Mutational analysis of a minibinder against a DUF402 domain-containing protein

The target is a DUF402 domain-containing protein from Mycobacteriales, and the sequence used may be a single domain of it. The site spans several strands and their adjoining loops and helices, and combines aromatic, aliphatic and charged side chains.

Target sequence: MTNTDNKGFVRPVLEYRATEYGLYMSRTADHPRFSHLETWLLPSLGLRANIFHFTAGHRVRQRLYLDVGRFHGPDDHGRWHALDWYLDLIDVPGTPLELIDVDELFDAHAAGLVSTAEATDAVAIAVRALTGAAITGGIQTWLDSQAGEPLTWLDRP

Starting minibinder, 83 residues: DRQALIRRLLELSQEFKKWARAEFMPPDDDGEGPYEEIGKVIIDTPEALIYRMRFRRPATGETVTAELILSADGEARTRETRN

Structure prediction before any mutation:
Amino acid sequence: MTNTDNKGFVRPVLEYRATEYGLYMSRTADHPRFSHLETWLLPSLGLRANIFHFTAGHRVRQRLYLDVGRFHGPDDHGRWHALDWYLDLIDVPGTPLELIDVDELFDAHAAGLVSTAEATDAVAIAVRALTGAAITGGIQTWLDSQAGEPLTWLDRP
Amino acid sequence: DRQALIRRLLELSQEFKKWARAEFMPPDDDGEGPYEEIGKVIIDTPEALIYRMRFRRPATGETVTAELILSADGEARTRETRN
Repeated sequence: MTNTDNKGFVRPVLEYRATEYGLYMSRTADHPRFSHLETWLLPSLGLRANIFHFTAGHRVRQRLYLDVGRFHGPDDHGRWHALDWYLDLIDVPGTPLELIDVDELFDAHAAGLVSTAEATDAVAIAVRALTGAAITGGIQTWLDSQAGEPLTWLDRP
Repeated sequence: DRQALIRRLLELSQEFKKWARAEFMPPDDDGEGPYEEIGKVIIDTPEALIYRMRFRRPATGETVTAELILSADGEARTRETRN
């Protein structure tokens, strides 16, 4: 299993796990400061949750980086599909979950990259996540409740 | 076509911003604390479109400028400057 990184290089997938609520994937990165990326695609939530790992033994997961978008799969060929809708949510422990890049969603809409209906959905997804995190006391707690079990991440000390 | 170039920049910037934020904003073990993102702007010149992000470490005042540069001919590159 491989994945294409931001430079177009195909990378080996370290782990791939499909579940009823989403797809877990980890892959290597060709970057001097990053070793690998962990991702949960969560189609019913419209979210992709990421953890970036640094080289030189960074062991502490500091934050989740969430993409808002449309995610679905598997299709008839076992493939999963992702469409990034520009809005992101950043989780820093001890601080409220933060929605960022609202300006980019509007720029993308003006440029014809997202429709009004898609932009509306992106905002609704972001608001649902913000509200869920606030009510449950944290984005990770909320994600676990929506999955019906704790989401599993690699722990490589 | 300038509009096509803008659309291309917006598409390329989606991955670029994630790597930049992941690199600079997490807390780390060096004791100086994380950078804060202090600015993001698209700069439009005849020669290029530039997606520029700026980060500042409050404890030291150090800044980093990370840029995705899309030249008028469609070639993309990145640049990082520390101060």

The binder lays its first helix across the site, with further contacts from two strands. All structures and outcomes here are computed, and none has been confirmed by experiment. Each trial mutates the binder that is the running best, initially the starting design.

Trial 1. Against the target, Q14F/R21H is predicted to perform far worse than the running best. In the binder's first helix, Gln14 rests on target Asp84 and Tyr86, while binder Arg21 hydrogen-bonds to target Tyr65, lies against Ile100 and forms salt bridges with Asp88 and Asp101. The variant cannot be placed reliably. Histidine is shorter than arginine and mostly neutral, a plausible handicap here, but the two mutations are not separated.

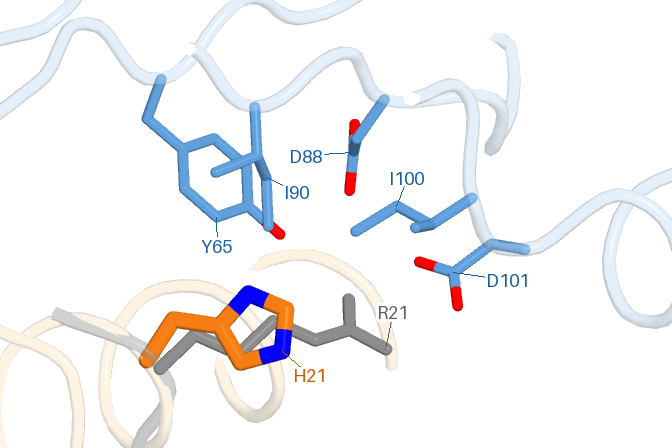
R21H overlaid on the earlier pose near target Tyr65, Asp88 and Asp101, with the old side chain gray, the new one orange and target residues blue. These views use one predicted model apiece and draw its polar contacts as dashes; the text follows the consensus of the predictions, so the two can differ.

Trial 2. After R21A/E23F, the predicted affinity is far lower. Alanine removes the charge and reach of binder Arg21. Further along the helix, phenylalanine replaces binder Glu23, which lies against target His31 and Phe34 and pairs with Arg33. No dependable pose emerges, and either loss of charge could contribute.

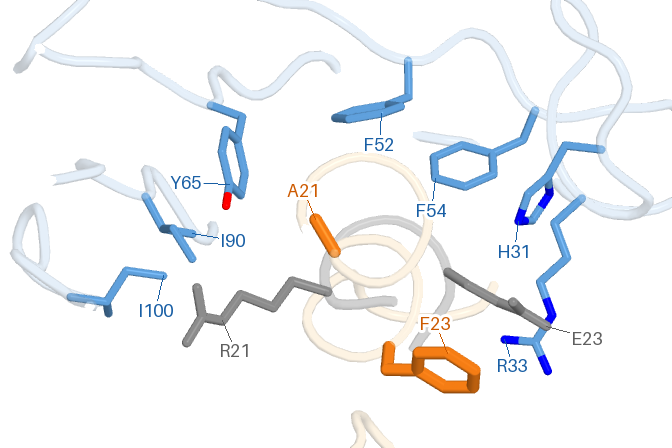
R21A/E23F with target His31, Arg33, Tyr65 and Ile100.

Trial 3. The complex bearing E23I/K40R is predicted to be much looser than with the running best. Binder Ile23 still touches target His31 and Phe34 but trades the Arg33 salt bridge for a backbone hydrogen bond. On the binder's first strand, Lys40 pairs with target Asp101, Asp103 and Glu104, whereas arginine misses Asp103. The pose shifts, and binder Arg21 loses its hydrogen bond to target Tyr65. Weaker charge pairing at either position may be responsible.

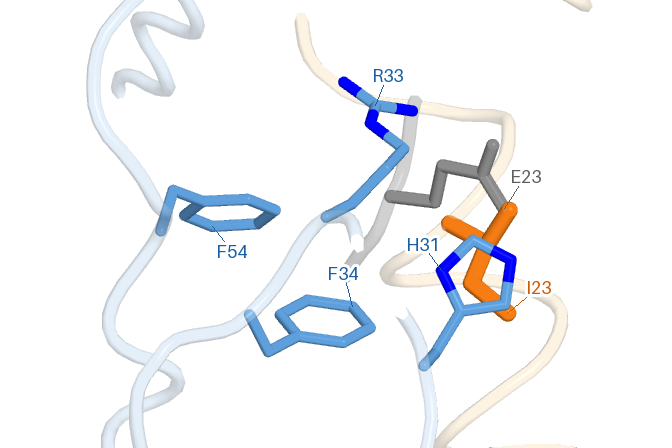
E23I with target His31, Arg33 and Phe34.

Trial 4. The E11D variant is predicted to perform worse than the running best. Glu11, in the binder's first helix, leans on target Leu113, while aspartate makes no lasting contact. The charge is unchanged, so the cost may reflect the shorter side chain or aspartate's poorer fit in helices.

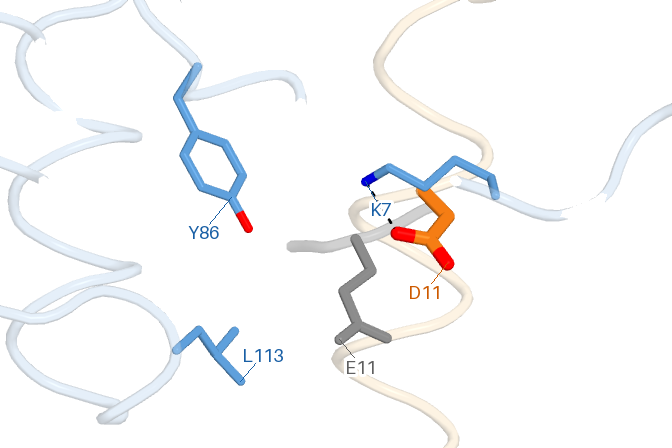
E11D with target Tyr86 and Leu113.

Trial 5. With Y51N, the computed affinity falls sharply. From the binder's second strand, Tyr51 both rests against target Glu104 and hydrogen-bonds to it, whereas asparagine only grazes it. The ring probably supplies a surface and a reach that a small amide cannot.

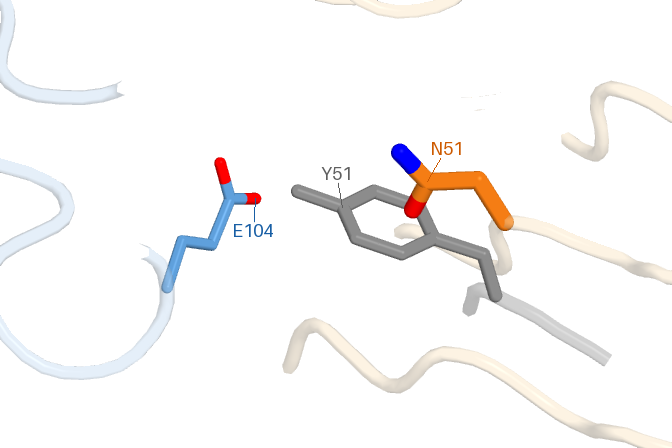
Y51N with target Glu104.

Trial 6. The modelled complex with E80L is likely no different in strength from the running best, and the mutation is not kept. Neither side chain at this position on the binder's fourth strand engages the target consistently. Some contacts of binder Glu15 and Trp19 disappear without evident cost.

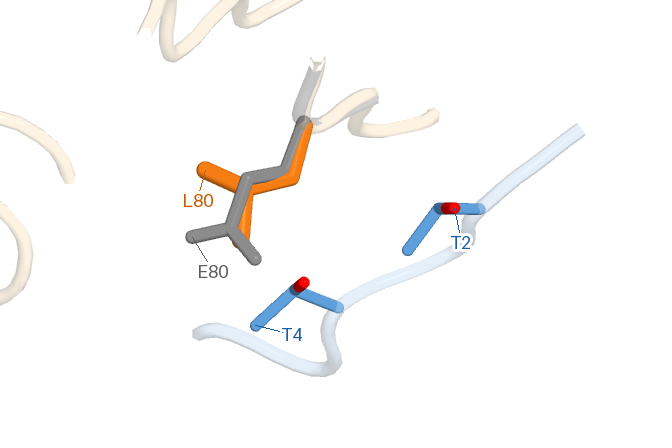
E80L near target Thr2 and Thr4, with the old binder overlaid on the new pose.

Trial 7. The A22E variant is predicted to perform on par with the running best and is not kept. Like alanine, glutamate at this position in the binder helix sits against target Phe34 and Phe52. Its methylene groups may cover the rings while the carboxylate stays exposed.

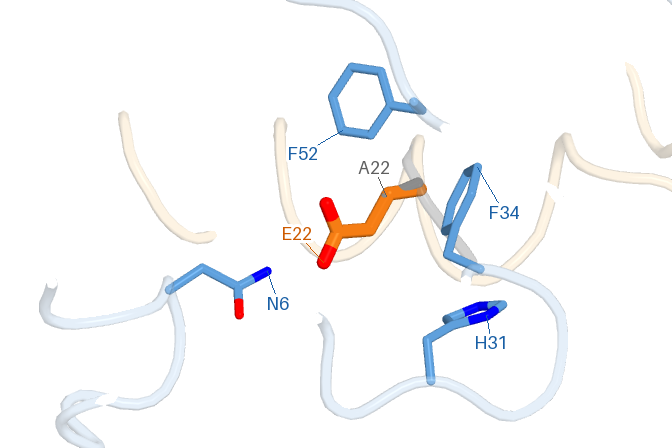
A22E near target Phe34 and Phe52, with the old binder overlaid on the new pose.

Trial 8. After E11D/P27K, the predicted affinity is lower. Binder Asp11 again loses touch with target Leu113. In the loop after the binder helix, Pro27 has no steady partner, and lysine merely brushes target His58 and Arg59. E11D alone is also unfavorable, so the lysine offers no evident rescue.

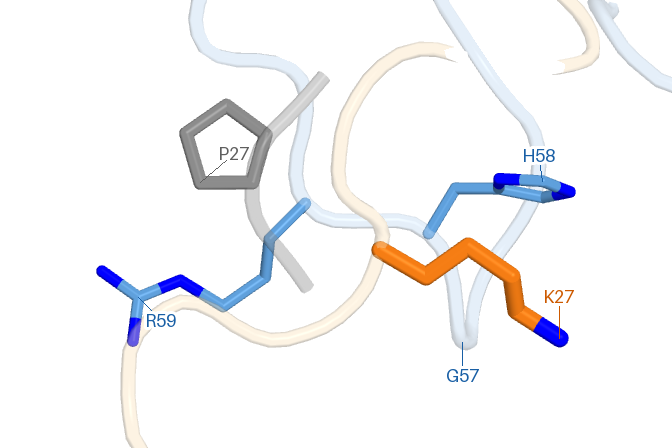
P27K near target His58 and Arg59, with the old binder overlaid on the new pose.

Trial 9. The complex bearing R21K is expected to be far looser than with the running best. No reliable pose is found, although the positive charge remains. Arginine's broad guanidinium group probably lets binder Arg21 engage target Asp88, Asp101 and Tyr65 together, as a single amine cannot. Losing it could by itself account for trials 1 and 2.

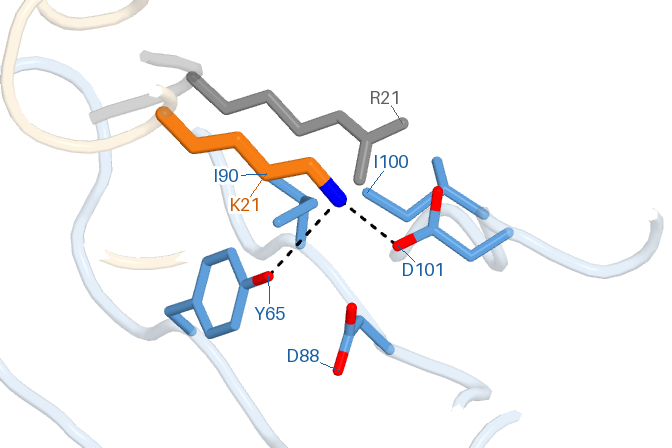
R21K with target Tyr65, Asp88, Ile100 and Asp101.

Trial 10. The R7D variant is predicted to perform far worse than the running best. Near the start of the binder helix, Arg7 lies across target Ala111 and Leu113, and with aspartate the binder's placement becomes uncertain. A short acid offers little nonpolar surface and may be repelled by this generally acidic part of the target.

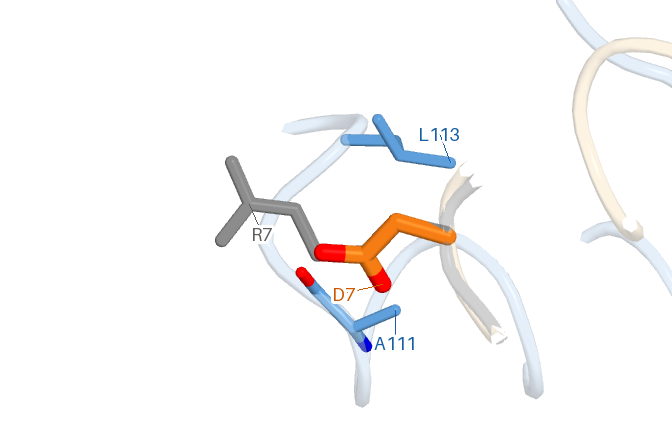
R7D overlaid on the earlier pose near target Ala111 and Leu113.

Trial 11. With K18R/E23R, the computed affinity is lower. Midway along the helix, binder Lys18 pairs with target Asp67 and Asp84. Arginine keeps only the Asp67 bridge and, like lysine, sits near the positive target Arg48. Binder Arg23 gives up the packing of Glu23 and faces target Arg33 with a like charge. That repulsion is a plausible cause, though neither mutation is tested alone.

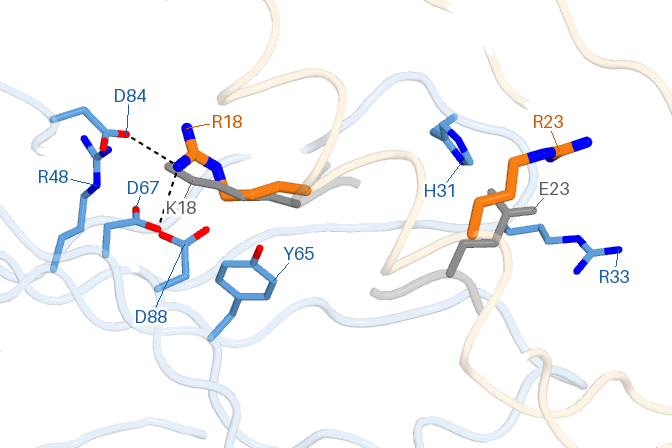
K18R/E23R with target Arg33, Arg48, Asp67 and Asp84.

Trial 12. The complex bearing R7Y is predicted to be looser than with the running best. Binder Tyr7 retains target Leu113 but not Ala111, and binder Pro26 leaves target Phe54. The penalty is milder than with aspartate, suggesting that bulk partly substitutes for arginine while a long, positive side chain fits best.

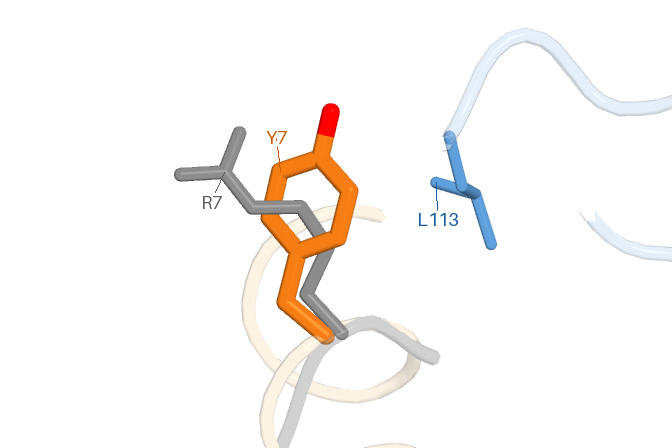
R7Y near target Leu113, with the old binder overlaid on the new pose.

Trial 13. Against the target, S13K/W19F is predicted to perform better than the running best, and both helix mutations are carried forward. Binder Ser13 scarcely reaches target Glu104, whereas lysine forms a salt bridge with it. Binder Phe19 keeps the tryptophan's contacts with target Ala29, Phe34 and Phe52 and adds His31. The new charge pair, the fit of the smaller ring or both may explain the gain, which comes despite binder Lys18 losing its bridge to target Asp84.

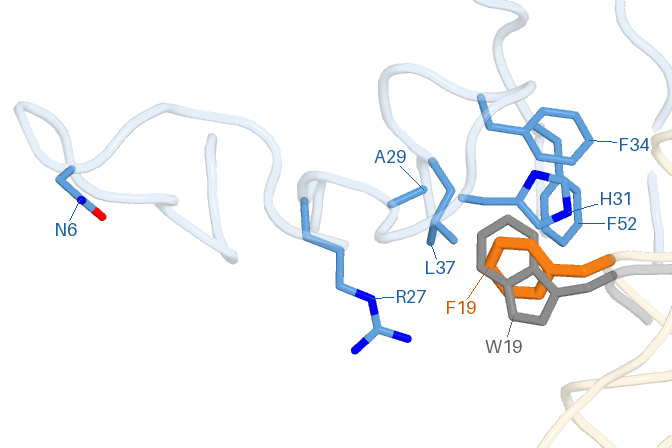
W19F with target Ala29, His31, Phe34 and Phe52.

Trial 14. After K18F/R21K, the predicted affinity is far lower, and no trustworthy pose is obtained. Phenylalanine cannot form the salt bridge between binder Lys18 and target Asp67. However, R21K alone is already very damaging in trial 9, so little can be concluded about Phe18.

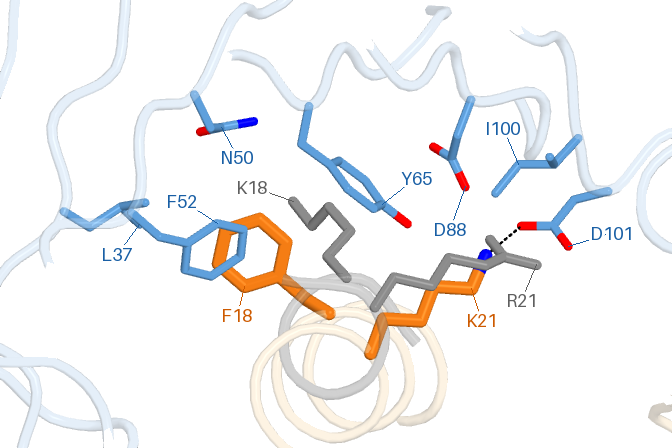
K18F/R21K with target Phe52, Tyr65, Asp88 and Asp101.

Trial 15. The modelled complex with E11Q/E32L is about as tight as with the running best, and neither mutation is kept. Binder Glu11 now only skims target Tyr86 and Leu113, and glutamine settles against Leu113. Binder loop position 32 has no steady contact before or after. Together with E11D, this suggests that length matters more than charge at position 11.

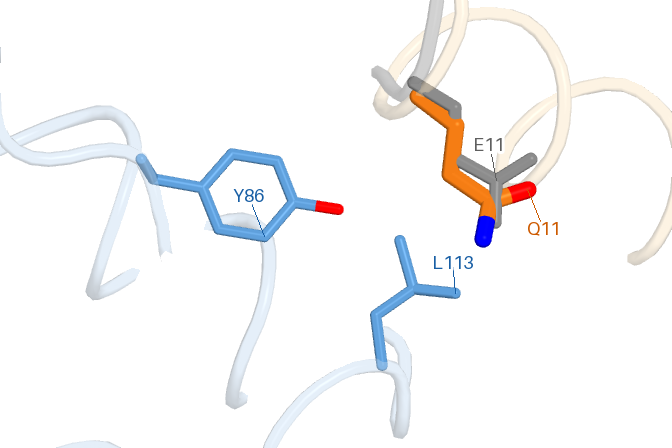
E11Q with target Tyr86 and Leu113.

Trial 16. The P26F variant is predicted to perform better than the running best and is carried forward. At the end of the binder helix, Pro26 touches target Phe54 and Val60. Phenylalanine keeps Phe54 and exchanges Val60 for Arg63 and Tyr65, while binder Pro27 also comes to rest on target Phe54. The larger ring probably covers this partly aromatic surface more fully.

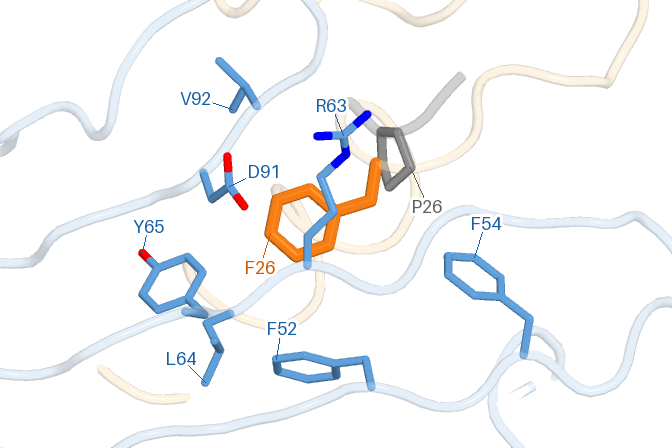
P26F with target Phe54, Arg63 and Tyr65.

Trial 17. With P27M/D30G, the computed affinity is about the same, and the pair is not kept. In the binder loop, Met27 retains target Phe54 and adds Arg33 and His58, while position 30 stays without a steady partner. Binder Asp29 gains a salt bridge to target Arg33, and binder Phe26 a backbone hydrogen bond to target Arg61. The added contacts do not explain the unchanged outcome.

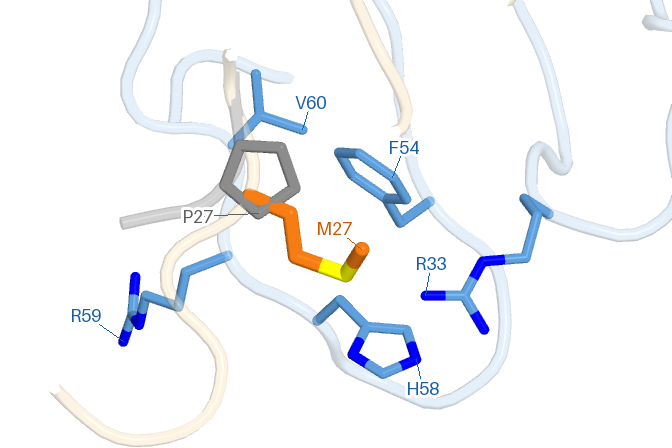
P27M with target Arg33, Phe54 and His58.

The best design overall carries S13K/W19F/P26F. Its interface is modelled with confidence, and it is predicted to bind far better than the start.

Final sequence: DRQALIRRLLELKQEFKKFARAEFMFPDDDGEGPYEEIGKVIIDTPEALIYRMRFRRPATGETVTAELILSADGEARTRETRN

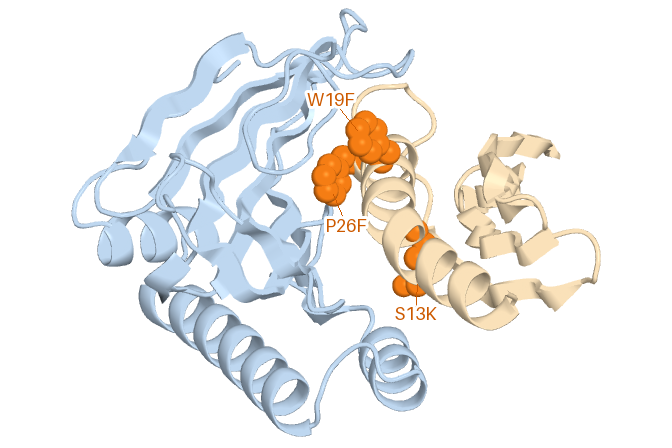
The final complex, with the target pale blue, the binder pale orange and side chains that differ from the start as orange spheres.

The predictions favor a binder that meets the target's acidic patch of Asp88, Asp101, Asp103 and Glu104 with long, positive side chains. Binder position 21 needs arginine specifically, accompanied in the best design by lysines at 13, 17 and 40. Binder Tyr51 supports target Glu104, and binder Lys18 pairs with target Asp67. On the aromatic side, binder Phe19 covers target Phe34 and Phe52, and binder Phe26 covers target Phe54 and Tyr65. Near target Leu113, the models prefer arginine at binder position 7 and glutamate or glutamine at 11.

The changes to avoid are replacing binder Arg21, even with lysine, shortening Tyr51 to asparagine, and placing aspartate at 7 or 11 or tyrosine at 7. Binder Glu23 is best retained beside target Arg33, although it is only ever changed in combination. The substitutions tried at binder positions 22, 30, 32 and 80 bring no predicted benefit.